The binder covers a face of the bacterial chaperone NapD built mostly from β-strands, where exposed hydrophobic and aromatic side chains lie alongside a lysine and an arginine. It is a 120-residue nanobody, numbered sequentially along the chain rather than by an antibody scheme. All structures and binding effects here are inferred by computation, not observed.

NapD target: MNISSIVVKTRPEHLDAVKASLAGVDLCDLHFSDELGRIVVTVEGTDDADETAKLKIIQALPHVIGADFSYTYSGDEQE

Starting nanobody: QVQLQESGGGLVQAGGSLRLSCAASGSSGIALETDWDRQAPGKQRELVATIFSHGGIRYADSVKGRFTISRDNAKNTVYLQMNSLKPEDTAVYYCNALVVSRRRRFYSYWGQGTQVTVSS

The first step is p.His54Leu in the binder's CDR2, where histidine lies against target Phe69, Ser70 and Tyr71 and hydrogen-bonds to the Phe69 backbone. Incorporating it is predicted to boost affinity greatly. Leucine keeps all three packing partners without that bond, suggesting that this partly aromatic patch prefers a nonpolar neighbour. The variant becomes the parent sequence, the best design so far, on which further replacements are made.

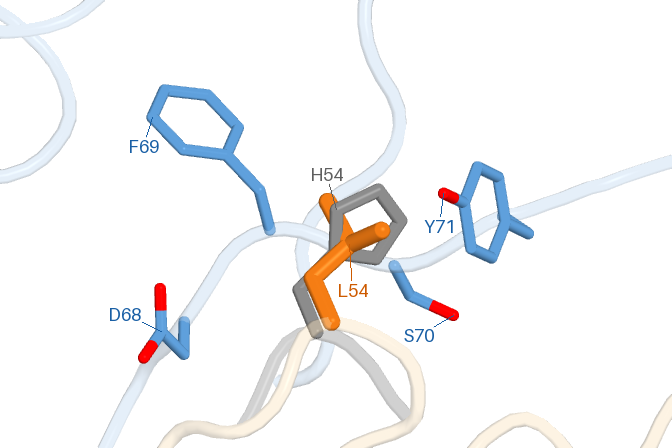
The p.His54Leu replacement, with the old side chain gray, the new one orange, and target Asp68 to Tyr71 blue. These views use one predicted model apiece and draw its polar contacts as dashes; a bond that most other predictions lack is treated as absent in the text.

Next come p.Phe52Gln, p.Asn96Ala and p.Leu98Gln. The phenylalanine covers target Val7, Lys9, Ala67 and Asp68; in CDR3, the asparagine hydrogen-bonds to target Arg38, and the leucine meets target Phe32 and Arg38. The trio yields a binder expected to grip far less firmly than the parent sequence. No reliable binding mode emerges, perhaps because two hydrophobic contacts and a polar one are disturbed at once.

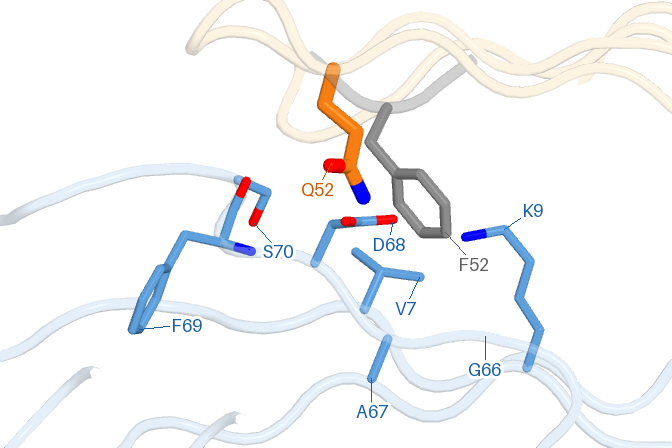
The p.Phe52Gln site with target Val7, Lys9 and Gly66 to Ser70.

The following step is p.Phe52Tyr alone, adding a hydroxyl to that same ring. The modeled complex suggests that binding loosens greatly. Both the tyrosine and binder Thr50 lose their packing against target Lys9, so in this setting the hydroxyl may disturb the fit around the lysine.

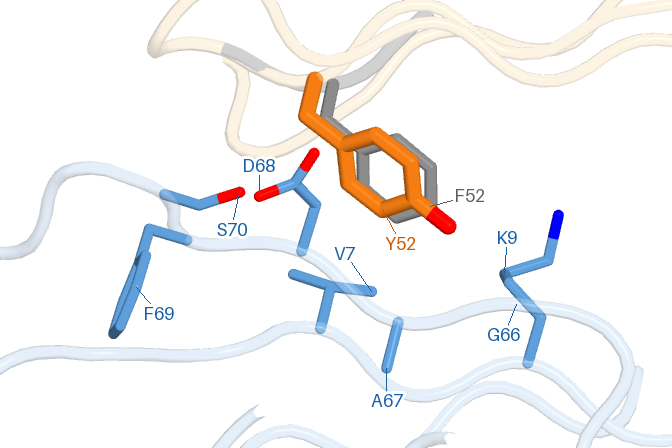
The p.Phe52Tyr replacement near target Val7, Lys9, Ala67 and Asp68.

Now p.Phe52Tyr is combined with p.Ile30Ser, at a CDR1 residue resting on target Tyr71 and Tyr73, and p.Asn96Lys, at the partner of target Arg38. With these, the binder is predicted to bind much less avidly. Serine trades packing for a hydrogen bond to Tyr73, tyrosine misses target Ala67, and lysine leaves Arg38 for target Leu36. Charge repulsion may contribute, but the effects cannot be separated.

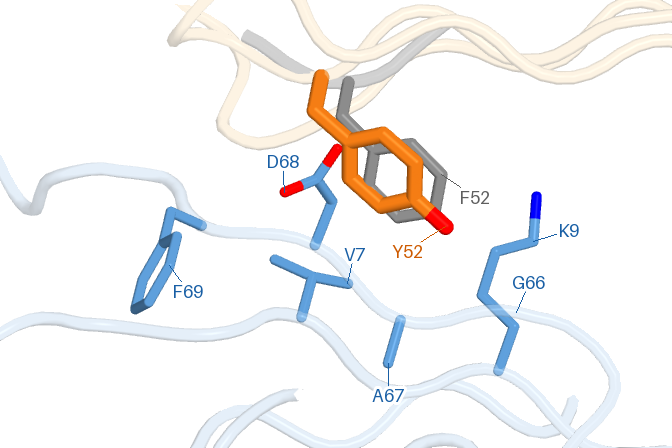
The p.Phe52Tyr site with target Val7, Lys9 and Gly66 to Phe69.

The next step brings p.Ser53Gly, p.Arg58Tyr and p.Phe106Tyr. The serine hydrogen-bonds to the backbone of target Tyr71, the arginine grazes target Ile65 and Gly66, and the CDR3 phenylalanine sits on target Phe32 and Val40. This variant should, by prediction, bind more tightly, and it becomes the parent sequence. Binder Tyr58 packs against Ile65, and binder Tyr106 adds target His31 to its contacts. Glycine gives up the serine's bond, but binder Leu54 gains a backbone-to-backbone bond with target Phe69. Broader aromatic coverage and a more accommodating loop are both plausible causes.

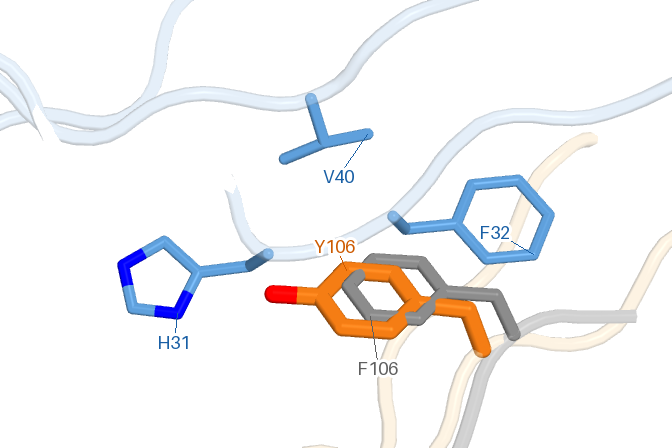
The p.Phe106Tyr replacement with target His31, Phe32 and Val40.

Then p.Ser108Gln lengthens a CDR3 side chain that hydrogen-bonds to target Arg38. Incorporating it is expected to reduce affinity. Glutamine instead touches target Asp34 and bonds to target Glu35. It probably overreaches the arginine, and its new partners do not seem to compensate.

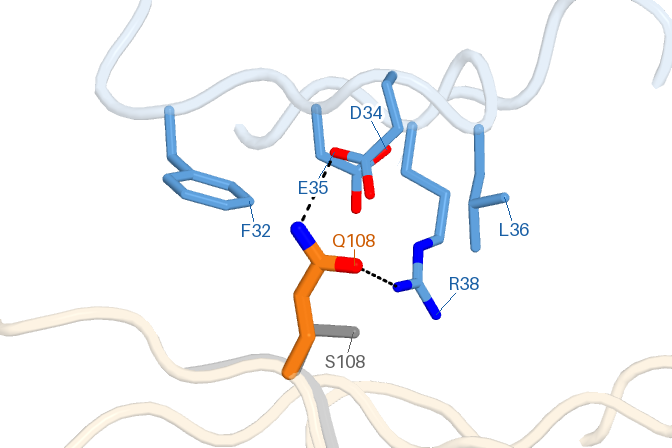
The p.Ser108Gln replacement with target Phe32, Asp34, Glu35, Leu36 and Arg38.

At the ring spanning target His31, Phe32 and Val40, the next replacement is p.Tyr106Asp. It yields a binder predicted to grip far less firmly. Aspartate reaches only Phe32, and a short, charged group is likely a poor cover for this largely hydrophobic patch.

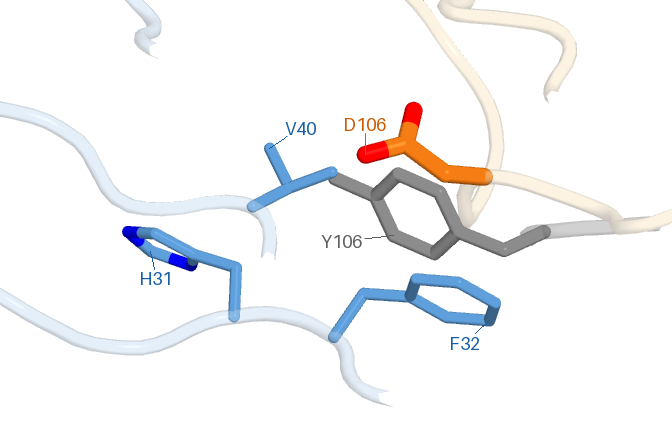
The p.Tyr106Asp replacement with target His31, Phe32 and Val40.

Another step joins p.Phe52Tyr, over target Val7 and Lys9, with p.Gly53Ala, which skims target Phe69 and Ser70, and p.Val99Ala and p.Tyr107Arg, both without lasting target contact. The modeled complex suggests much looser binding. Alanine at 53 meets Ser70, but binder residues 50 and 52 stop packing on Lys9, binder Leu54 loses its backbone bond, and binder Asn96 releases target Arg38. These scattered losses may add up.

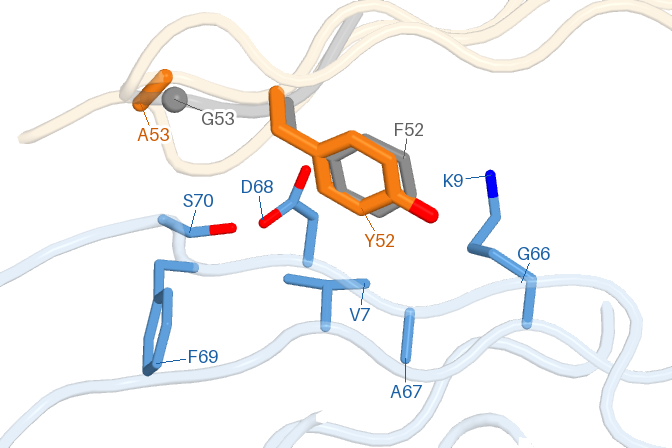
The p.Phe52Tyr and p.Gly53Ala replacements with target Val7, Lys9 and Gly66 to Ser70.

On its own, p.Asn96Asp places a negative charge on the residue that hydrogen-bonds to target Arg38. With it, the modeled binder may well bind less avidly. No salt bridge forms: aspartate loses the arginine and rests against target Leu36. Binder Glu33 and Asp35 are already close by, so another carboxylate may be unwelcome.

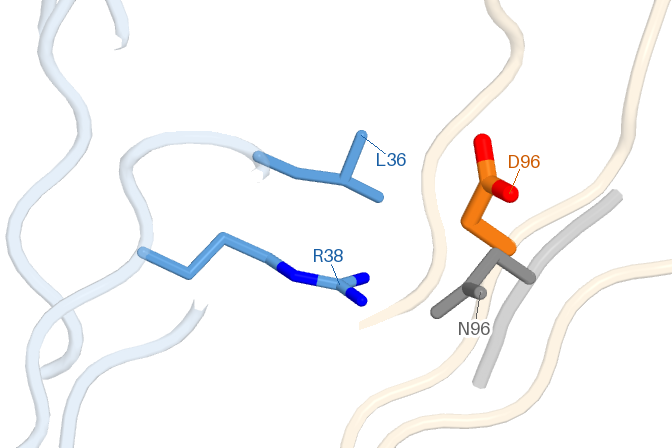
The p.Asn96Asp replacement with target Leu36 and Arg38.

Next, p.Leu54Phe, p.Gly56Asn and p.Asn96Trp enlarge the leucine on target Phe69 to Tyr71, a glycine just brushing target Asp68, and the asparagine bonded to target Arg38. This variant is computed to bind far less tightly than the parent sequence. Phenylalanine keeps the packing but loses the backbone bond, the new asparagine bonds to Asp68, and tryptophan leans on Arg38. The whole binder shifts, possibly to fit the added bulk, and binder Glu33 loses its salt bridge to Arg38 while binder Asp37 gains one.

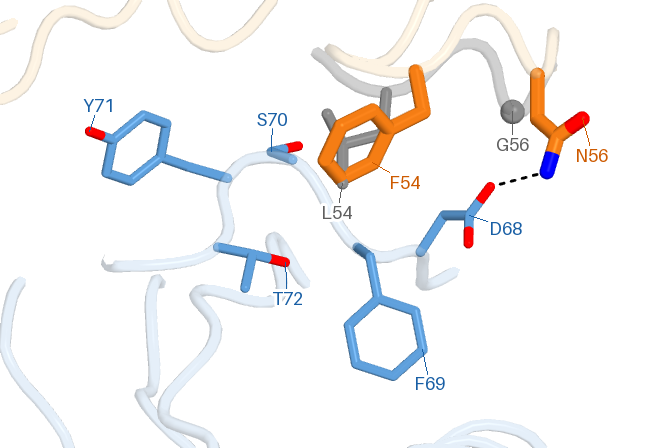
The p.Leu54Phe and p.Gly56Asn replacements with target Asp68 to Thr72.

The single replacement p.Leu54Arg revisits the leucine on target Phe69, Ser70 and Tyr71. Incorporating it is predicted to reduce affinity. Arginine touches the same residues, but the backbone bond to Phe69 disappears. As with histidine, a polar side chain seems to suit this patch less well than leucine.

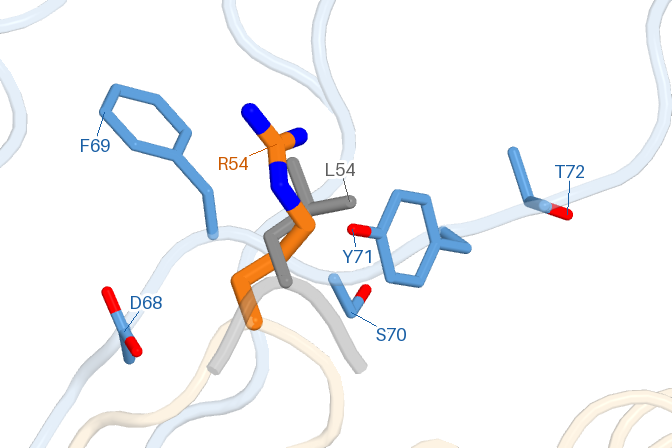
The p.Leu54Arg replacement with target Asp68 to Thr72.

The next step combines p.Ile30Gln, p.Ala31Ile, p.Phe52Tyr and p.Arg105Glu. The isoleucine rests on target Tyr71, the alanine grazes target Ser70, the phenylalanine covers target Val7, Lys9, Ala67 and Asp68, and the arginine has no persistent partner. Together they yield a binder expected to grip more firmly, which becomes the parent sequence. Contacts hardly change, apart from binder Leu98 reaching Val7, and they do not explain the gain. Tyrosine at 52 keeps all four partners here, so its effect appears to depend on its surroundings.

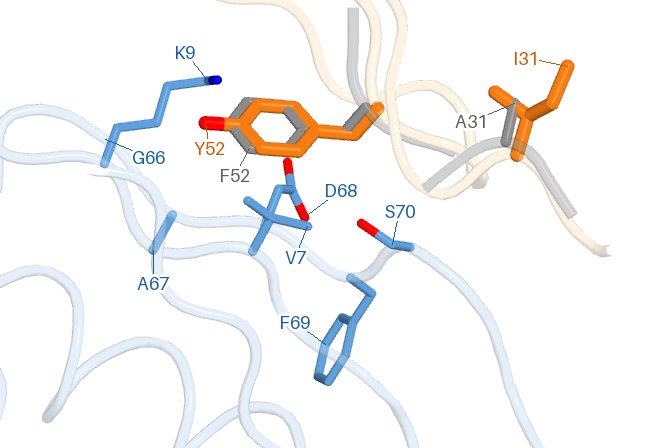
The p.Phe52Tyr and p.Ala31Ile replacements with target Val7, Lys9 and Gly66 to Ser70.

Then p.Tyr52Phe reverts that ring, alongside p.Gly53Tyr at the glycine skimming target Phe69 and Ser70, and p.Ser108Thr at the serine bonded to target Arg38. The modeled complex suggests greatly loosened binding. Phenylalanine adds target Gly66, the new tyrosine lies on Ser70 and target Tyr71, and threonine switches to target Asp34. Binder Leu32 and Leu54 both lose their packing on Ser70, hinting at crowding.

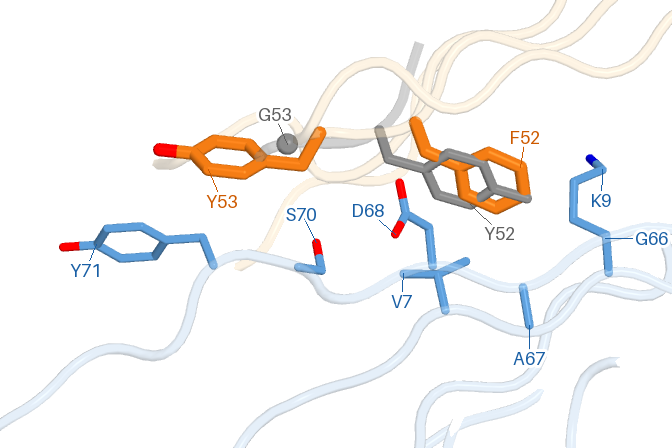
The p.Tyr52Phe and p.Gly53Tyr replacements with target Val7, Lys9, Asp68, Ser70 and Tyr71.

Next are p.Leu54Asn, p.Gly56His and p.Leu98Val, at residues that respectively cover target Phe69 to Tyr71, brush target Asp68, and pack on target Val7, Phe32 and Arg38. With these, the binder is expected to bind much less avidly. Asparagine and histidine both hydrogen-bond to Asp68, but the asparagine leaves Ser70 and Tyr71, valine falls short of Val7, and binder Asn96 loses Arg38. The new polar bonds apparently cannot repay these losses.

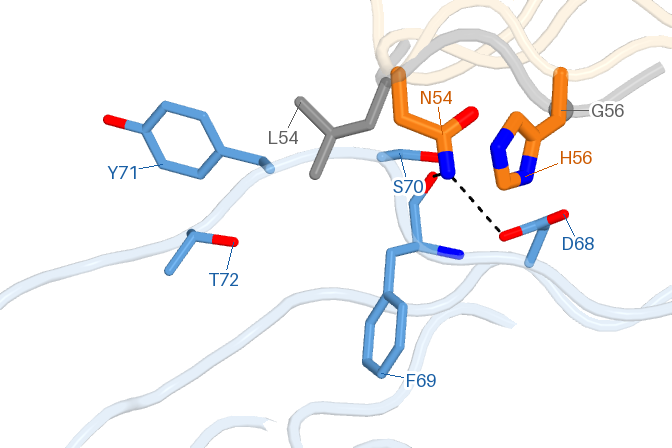
The p.Leu54Asn and p.Gly56His replacements with target Asp68 to Thr72.

Another step makes p.Gln30Ile, p.Glu33Asp and p.Arg104Gly. The glutamine touches target Tyr71, the glutamate meets target Val7 and salt-bridges target Lys9 and Arg38, and the arginine lies on target Tyr73. This variant should, in the model, bind less tightly. Isoleucine and aspartate keep their partners, but glycine abandons Tyr73 and binder Thr50 loses its packing on Lys9; either loss could matter.

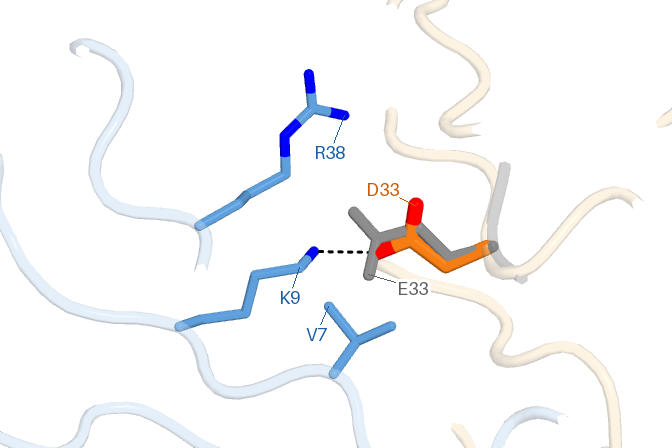
The p.Glu33Asp replacement with target Val7, Lys9 and Arg38.

Then p.Glu33Trp and p.Asp35Thr replace two acids that pair with target Lys9 and Arg38, while p.Tyr106Trp enlarges the ring on target His31, Phe32 and Val40. Incorporating them is predicted to reduce affinity sharply. No dependable complex results. Losing the salt bridges is a likely cause, though the bulky tryptophans may contribute.

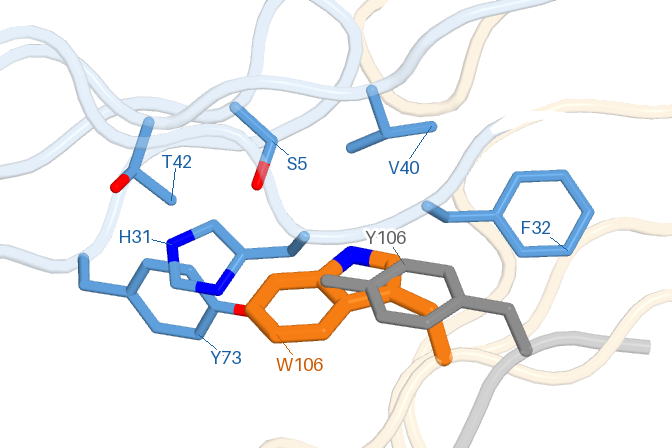
The p.Tyr106Trp site with target His31, Phe32, Val40 and Tyr73.

The best design overall carries p.Ile30Gln, p.Ala31Ile, p.Phe52Tyr, p.Ser53Gly, p.His54Leu, p.Arg58Tyr, p.Arg105Glu and p.Phe106Tyr. Its interface is modeled with confidence, and it is predicted to bind far better than the starting nanobody.

Final nanobody: QVQLQESGGGLVQAGGSLRLSCAASGSSGQILETDWDRQAPGKQRELVATIYGLGGIYYADSVKGRFTISRDNAKNTVYLQMNSLKPEDTAVYYCNALVVSRRREYYSYWGQGTQVTVSS

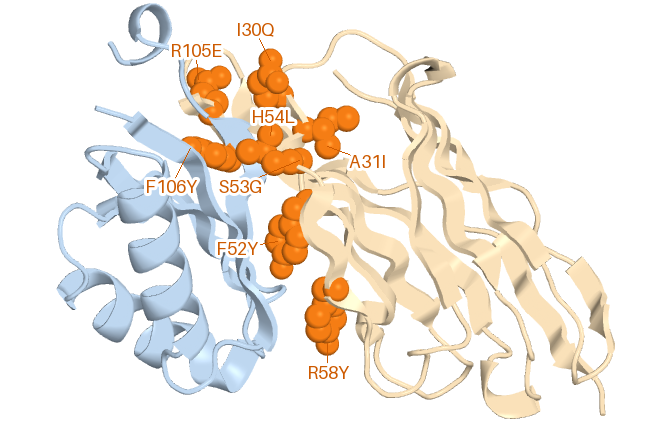
The final complex, with the target pale blue, the binder pale orange, and side chains that differ from the start as orange spheres.

On this face of NapD, the predictions favor polar partners for target Lys9 and Arg38, surrounded by well-fitted packing. Binder Glu33 and Asp35 supply the charge, while the small, neutral Asn96 and Ser108 hydrogen-bond to the arginine. Leucine suits binder position 54 over target Phe69 to Tyr71, and tyrosine suits 106 over target His31, Phe32 and Val40. The favored design also has Leu98 on target Phe32, Tyr58 on target Ile65, and a ring at 52 against target Val7 and Lys9, where the choice of phenylalanine or tyrosine depends on context. The predictions argue against charge at binder positions 54, 96 and 106 and a longer side chain at 108. More tentatively, since these changes came in groups, they discourage enlarging the glycines at 53 and 56 or removing the acidic pair.